# Fitting a nanobody to a YcgL domain

How can a binder cover exposed hydrophobic side chains while also satisfying the acidic groups beside them, which are costly to strip of water? That is the problem posed by this site on the YcgL domain-containing protein CS022_00620 from Gammaproteobacteria. All structures and binding outcomes here are computed predictions, and none comes from an experiment.

Target: MFCAIYKSSKKDGMYLYVKNKDDFSDVPEVLLSNFGKPQFAMMLNLAKREKLAVVDIEKVRQSLDEEGFFLQMPPLPDQTLAHIRAQNTKL

Starting nanobody: QLQLVESGGGLVQAGGSLRLSCTASGSTSQMGWFRQGPGKEREFVAYIILLQGLIYYADSVKGRFTISRDNAKNTLYLQMNSLKSEDTAVYYCAAKAPGPGRPQVWGKGTRVTVSS

Modelled complex:
């Protein structure tokens, strides 16, 4: 199974996966409006991979099969304990 | 054949609250609420993509309306708080069955009237 991956023009770190290059017909209009103009990034062969670096590959496969797309949300901003602890140690 | 039945509409005073319900006759992958006010075109209100848990709201209702779903009852809810006269409309439930290329199906609508 191949998919086409697009980068969001509005939100850094957000990616949209679709089954066929340039085919967004299964993507809700409100999602596309929030996502901005899709910027093609790559083709990916999901059949030959066991893992993806940032997302659960099985969730990607399931979303493509059941909804026709997968939206990769950006990683949470660094709100980690390290950041919070740095602020607190100045007190 | 996916069918949607809305309920919960009615007359309410400005500042009041209503909860709309939409029960689906079968499995859905996406559900949402749209509305059509007097003399206006139908507009998006709230939408949920069930598998990924993605939720979207129109700017005009953010912070006042909350979409939610009871999976066991196949029912979508719209909790509408702090209602305004401009929220007066027929509210339509929309959904898609699982799978790519599925048509969006619409309910018959439920009327909400907000009086001043």
């Amino acid at each position: 199974m191949f998919c086409a991956i697009y980068k969001s023009s509005k939100k850094d770190g957000m990616y949209l996966y679709v089954k066929n290059k340039d085919d967004f017909s299964d993507v809700p209009e409100v999602l596309l409006s929030n996502f901005g103009k899709p910027q093609f990034a790559m083709m990916l062969n999901l059949a030959k991979r066991e893992k993806l670096a940032v997302v659960d590959i099985e969730k990607v496969r399931q979303s493509l099969d059941e909804e026709g797309f997968f939206l990769q949300m950006p990683p949470l901003p660094d709100q980690t304990l390290a950041h919070i602890r740095a602020q607190n140690t100045k007190l | 054949q996916l069918q949607l039945v809305e309920s919960g509409g009615g007359l309410v005073q400005a500042g009041g609250s209503l909860r709309l319900s939409c029960t689906a006759s079968g499995s859905t992958s996406q559900m949402g609420w749209f509305r059509q006010g007097p003399g206006k075109e139908r507009e998006f209100v709230a939408y949920i993509i069930l598998l990924q848990g993605l939720i979207y709201y129109a700017d005009s209702v953010k912070g006042r309306f909350t979409i939610s779903r009871d999976n066991a009852k196949n029912t979508l809810y719209l909790q509408m708080n702090s209602l305004k006269s401009e929220d007066t409309a027929v509210y339509y439930c929309a959904a898609k069955a699982p799978g790519p290329g599925r048509p969006q199906v619409w309910g018959k609508g439920t009327r909400v009237t907000v009086s001043s």

Numbering is sequential along each chain and follows no antibody scheme. Residues belong to the binder unless marked as the target's. Each trial makes one or two swaps in the reference, the best design so far, and swaps are carried forward only when they produce a new reference.

## CDR1 and CDR2 at the target surface

Problem: What does Q30→T/P103→E do to the starting design?

Solution: Predicted affinity falls sharply. Q30 only grazes target D26, P28, E67 and F69, and P103 has no steady partner. The variant cannot be placed reliably on the target, so contacts do not explain the loss.

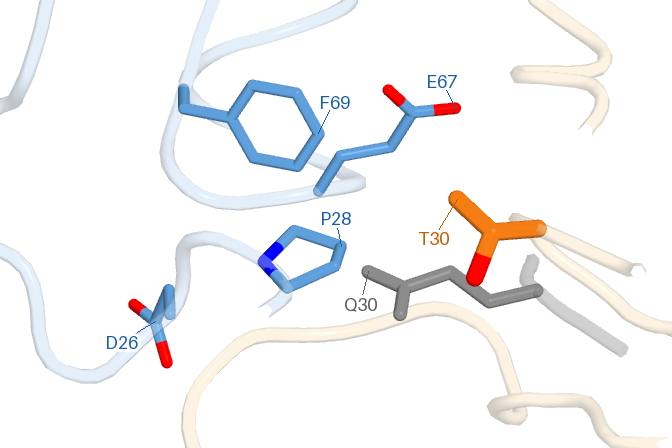
Q30→T near target D26, P28, E67 and F69, with the old side chain gray, the new one orange and target residues blue. Each close-up shows one of several predicted models, with close polar atoms joined by dashes; the text follows the consensus of the predictions, so the two can differ.

Problem: How does L54→V fare?

Solution: It ranks worse. L54 rests against target L71, and with valine the binding arrangement becomes uncertain. Valine is one carbon shorter and may not reach that hydrophobic partner.

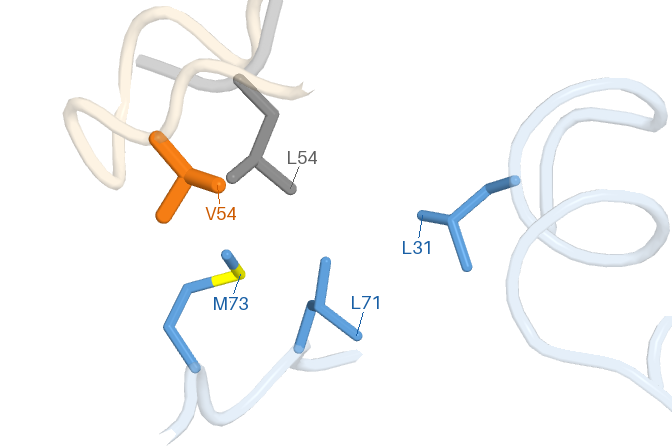
L54→V near target L31, L71 and M73.

Problem: What follows from Q30→R/L50→Y?

Solution: The pair underperforms in silico. R30 lies against target P28 and forms a salt bridge with target E67, but Y50 finds no steady partner, and L51 loses its backbone hydrogen bond to that same glutamate. The new charge pairing may not repay the disturbance nearby.

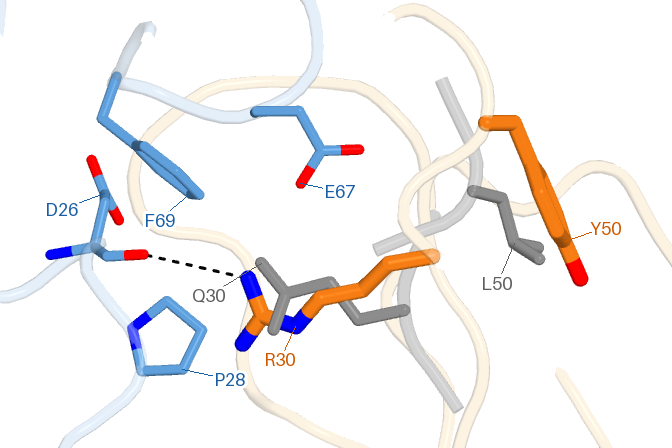
Q30→R/L50→Y near target D26, P28, E67 and F69.

Problem: How does L51→Y/P98→K compare?

Solution: It is a better predicted binder and becomes the reference. Y51 keeps leucine's contacts with target Q62, S63 and E67, including the backbone hydrogen bond, and trades target E66 for K59. K98 settles against target E66, which proline only brushed. A broad ring along the helix and a positive charge near a glutamate are both plausible gains, but neither is tested alone.

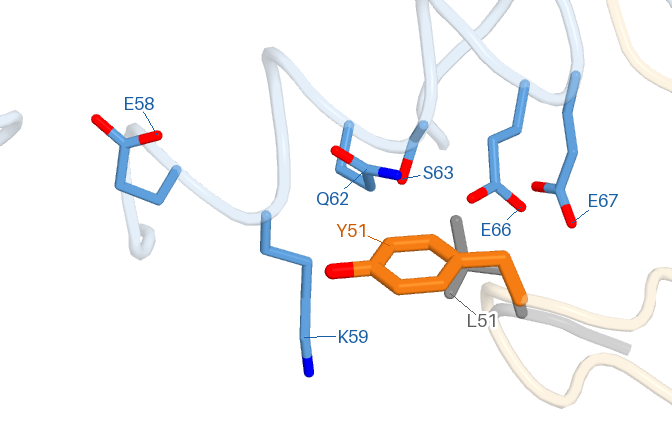
L51→Y near target K59, Q62, S63, E66 and E67.

## The target helices and the CDR3 backbone

Problem: What happens with Y56→A/G99→Q?

Solution: The calculation disfavors it. Y56 covers target V30 and L31, whereas the small alanine touches target L91 instead. Q99 lacks glycine's backbone-to-backbone hydrogen bond with target E66, and P100 leaves target K19. Either swap could be responsible.

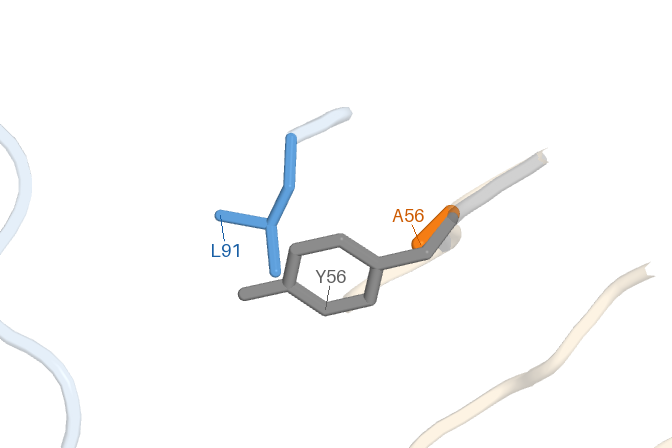
Y56→A near target L91, with the old binder overlaid on the new pose.

Problem: Where does Q30→M/Y51→F rank?

Solution: It ranks worse than the reference. The binder shifts, and M30 touches target P28 and V30 without glutamine's hydrogen bond to the backbone of target D26. Of tyrosine's partners, F51 keeps only target S63, losing even the backbone hydrogen bond to target E67.

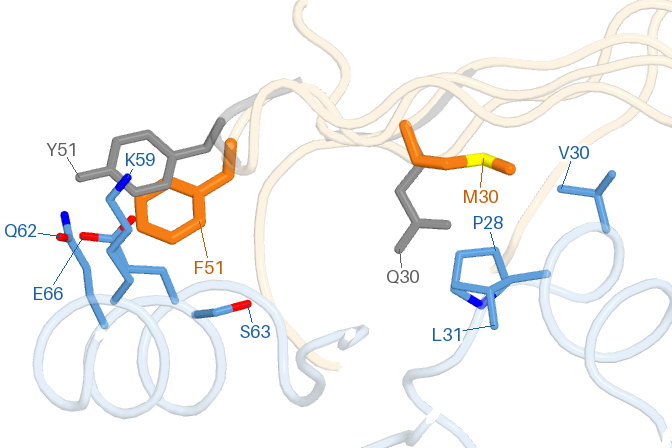
Q30→M/Y51→F near target P28, V30, K59, Q62 and S63, with the old binder overlaid on the new pose.

Problem: What is the effect of Y51→L/G101→H?

Solution: Predicted affinity falls. Leucine gives up target K59 for E66, and Q52 loses a backbone hydrogen bond to target E67. H101 preserves glycine's backbone bond to target D26, which points toward position 51 without clearing the histidine.

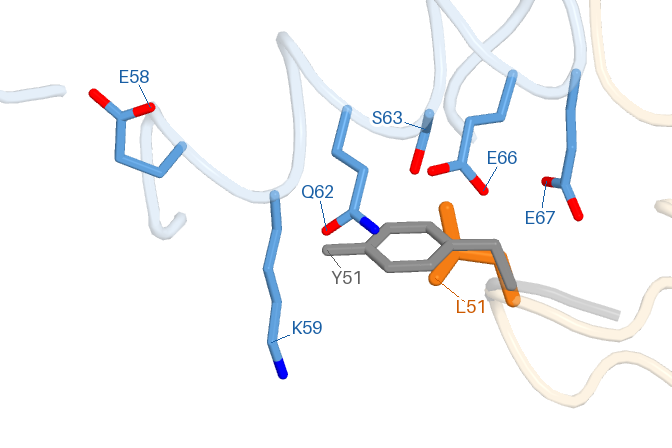
Y51→L near target K59, Q62, S63, E66 and E67.

Problem: What does Q30→M do alone?

Solution: It outperforms the reference in silico and replaces it. Methionine forgoes the hydrogen bond to target D26, keeps target P28 and adds target E67. Its flexible, nonpolar chain probably suits the proline ring and the glutamate's carbon stem. This also identifies Y51→F as the harmful half of the earlier pair, suggesting that the tyrosine hydroxyl matters.

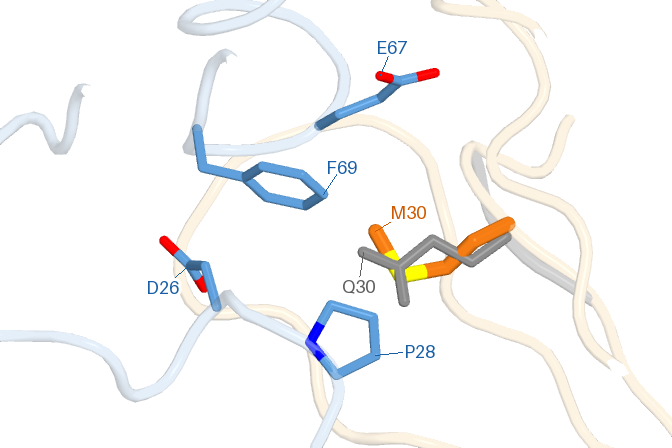
Q30→M near target D26, P28, E67 and F69.

Problem: How does the design respond to G99→S?

Solution: It becomes a poorer predicted binder. As with glutamine here, the backbone hydrogen bond to target E66 disappears, and P100 moves from target K19 toward target D65 and G68. The loop may need a backbone shape that glycine adopts most easily.

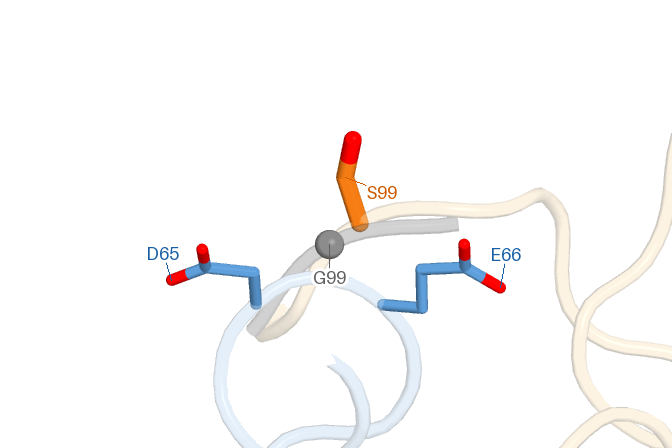
G99→S near target D65 and E66.

## Around target P28 and E67

Problem: What comes of M30→E/Y51→W?

Solution: The variant ranks far worse. E30 keeps target P28 but leaves target E67, plausibly through charge repulsion. The bulkier W51 misses target K59, and L50 loses its backbone hydrogen bond to target E67. The two swaps' effects cannot be separated.

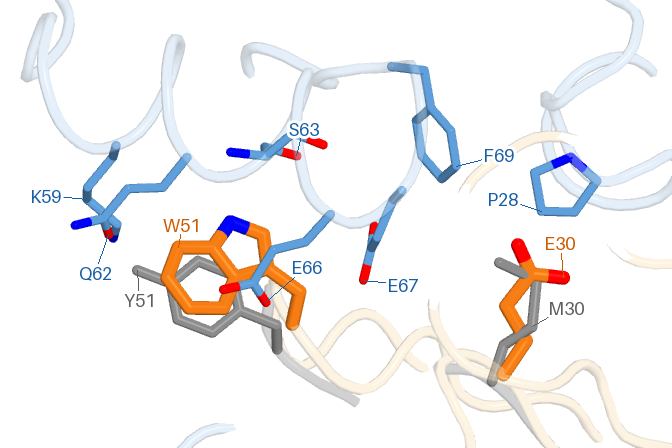
M30→E/Y51→W near target P28, K59, Q62, S63 and E67, with the old binder overlaid on the new pose.

Problem: How does M30→S/K98→P fare?

Solution: The calculation strongly disfavors it. No dependable complex emerges, so only the old contacts offer clues. The swaps remove both the methionine lying against target P28 and E67 and the lysine that forms a salt bridge with target E66.

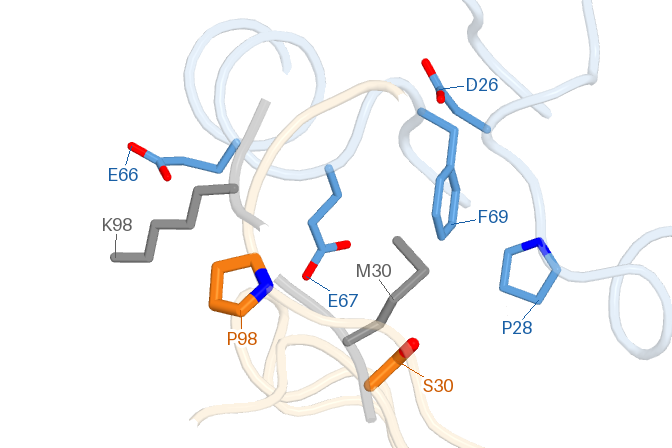
M30→S/K98→P near target P28, E66, E67 and F69.

Problem: What does M30→S/Y51→L do?

Solution: Predicted affinity falls steeply. The short serine hardly reaches target P28, L51 lacks tyrosine's contacts with target K59 and E67, and the binder shifts. I49 and L50 also let go of target E67, suggesting that the contacts around this glutamate depend on one another.

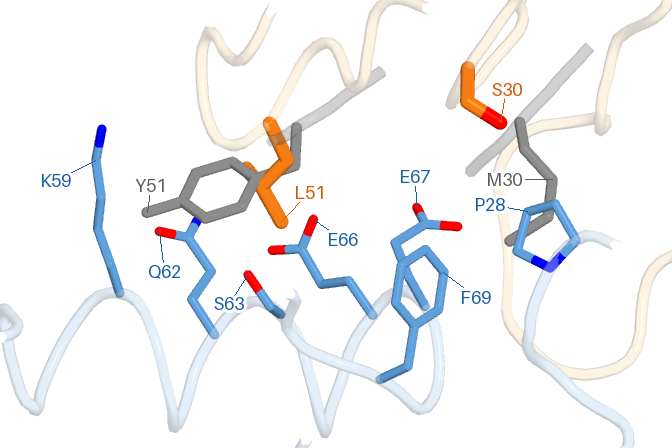
M30→S/Y51→L near target P28, K59, Q62, S63 and E67.

## The target strand and its neighbors

Problem: What happens with Q52→M/G99→A?

Solution: The design is a much poorer predicted binder. Q52 hydrogen-bonds to target E67 and to the backbone of target F69 and L71, a role that methionine's side chain cannot fill. Alanine may also disturb the bond from G99 to target E66. With no reliable placement for the variant, both explanations remain inferences.

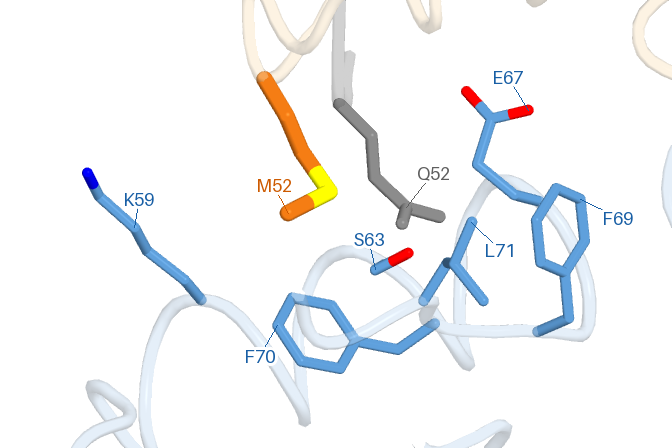
Q52→M near target S63, E67, F69, F70 and L71.

Problem: How does Y47→F/Y56→D compare?

Solution: It underperforms in silico by a wide margin. The binder shifts, with F47 leaving target P28 for target V30, L31, N34 and L71, much of which Y56 had covered. D56 forms a salt bridge with target K11 and a hydrogen bond with target N34, but M30 and I49 lose target E67. The new polar contacts apparently cannot make up for the displacement.

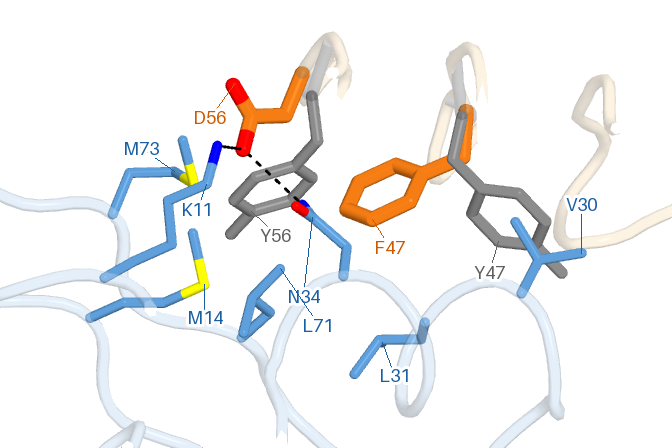
Y47→F/Y56→D near target K11, V30, L31, N34 and L71, with the old binder overlaid on the new pose.

Problem: What follows from I49→V/L50→I?

Solution: Predicted affinity rises, and both swaps join the reference. V49 keeps target E67 and F69 while releasing target P28, and I50 retains the backbone hydrogen bond to target E67. The contacts do not explain the gain, though two β-branched residues may suit the local backbone.

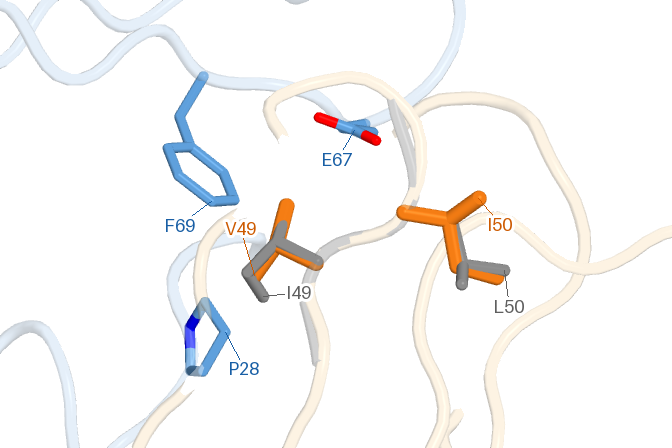
I49→V/L50→I near target P28, E67 and F69.

Problem: Where does L54→Y/Y56→V rank?

Solution: It ranks far worse. Y54 stays against target L71, adds a hydrogen bond to its backbone and reaches target M73, while V56 keeps target L31 but loses V30. Removing the ring at 56 may outweigh those additions, although neither swap is isolated.

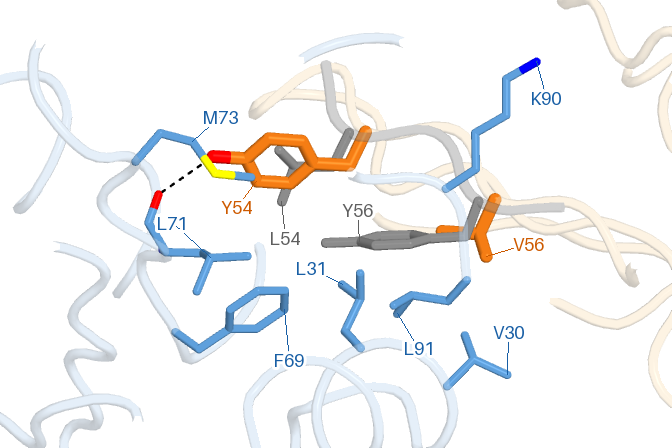
L54→Y/Y56→V near target V30, L31, L71 and M73.

## CDR1 beside target D26 and P28

Problem: What is the effect of S29→K?

Solution: The calculation disfavors the swap. Lysine keeps serine's contact with target E67 and adds a salt bridge to target D26, while P100 loses target K19. The bridge may not repay the cost of desolvating and ordering a long side chain.

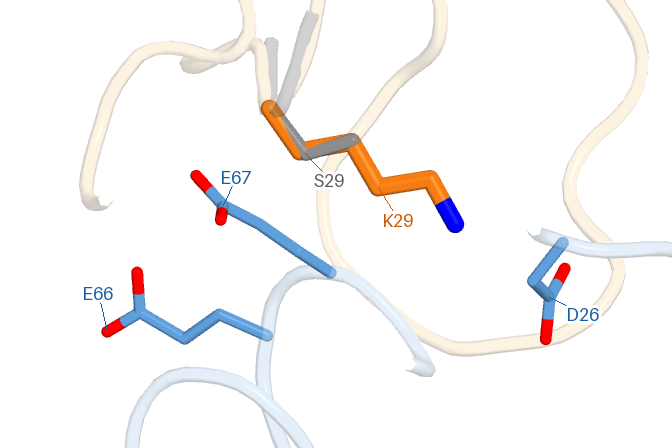
S29→K near target D26, E66 and E67.

Problem: How does the design respond to M30→T?

Solution: It becomes a far poorer predicted binder. M30 spans target P28, E67 and F69 in this reference, whereas threonine holds no lasting contact. Its short, branched side chain probably cannot reach the patch.

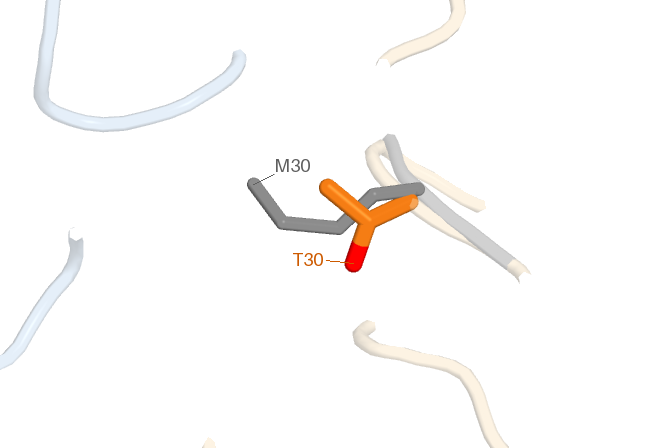
M30→T, with the old binder overlaid on the new pose and no target residue drawn.

## The whole interface

The best design carries Q30→M/I49→V/L50→I/L51→Y/P98→K. It ranks far better than the start, and its interface is predicted with confidence.

Final nanobody: QLQLVESGGGLVQAGGSLRLSCTASGSTSMMGWFRQGPGKEREFVAYIVIYQGLIYYADSVKGRFTISRDNAKNTLYLQMNSLKSEDTAVYYCAAKAKGPGRPQVWGKGTRVTVSS

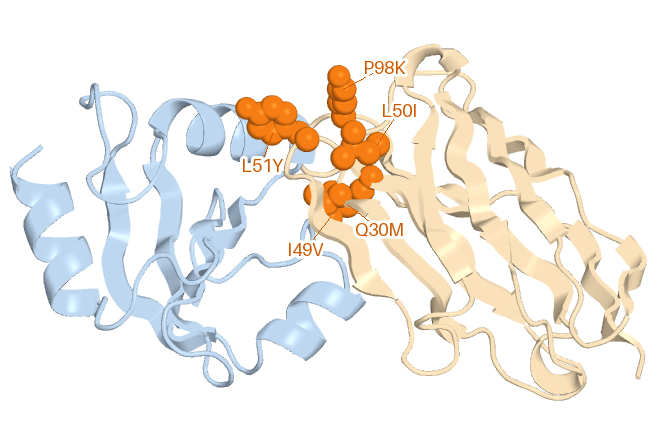
The final complex, with the target pale blue, the binder pale orange and side chains that differ from the start as orange spheres.

The predictions favor a binder that surrounds target E67 with backbone hydrogen bonds from positions 50 to 52 and with nonpolar packing. Position 30 does best with long, uncharged methionine, and valine and isoleucine are favored as a pair at 49 and 50. Tyrosine is preferred to phenylalanine at 51 along the target helix, leucine to valine at 54 against target L71, and glycine to serine at 99 beside target E66.

Paired swaps give less direct support to glutamine at 52 for bonding to the target strand, tyrosine at 56 over target V30 and L31, and lysine at 98 next to target E66.

The calculations disfavor designs with short or acidic residues at 30, smaller residues at 56, or any of the side chains tried at 99. They also caution against adding salt bridges at the expense of existing contacts, even on this acidic surface.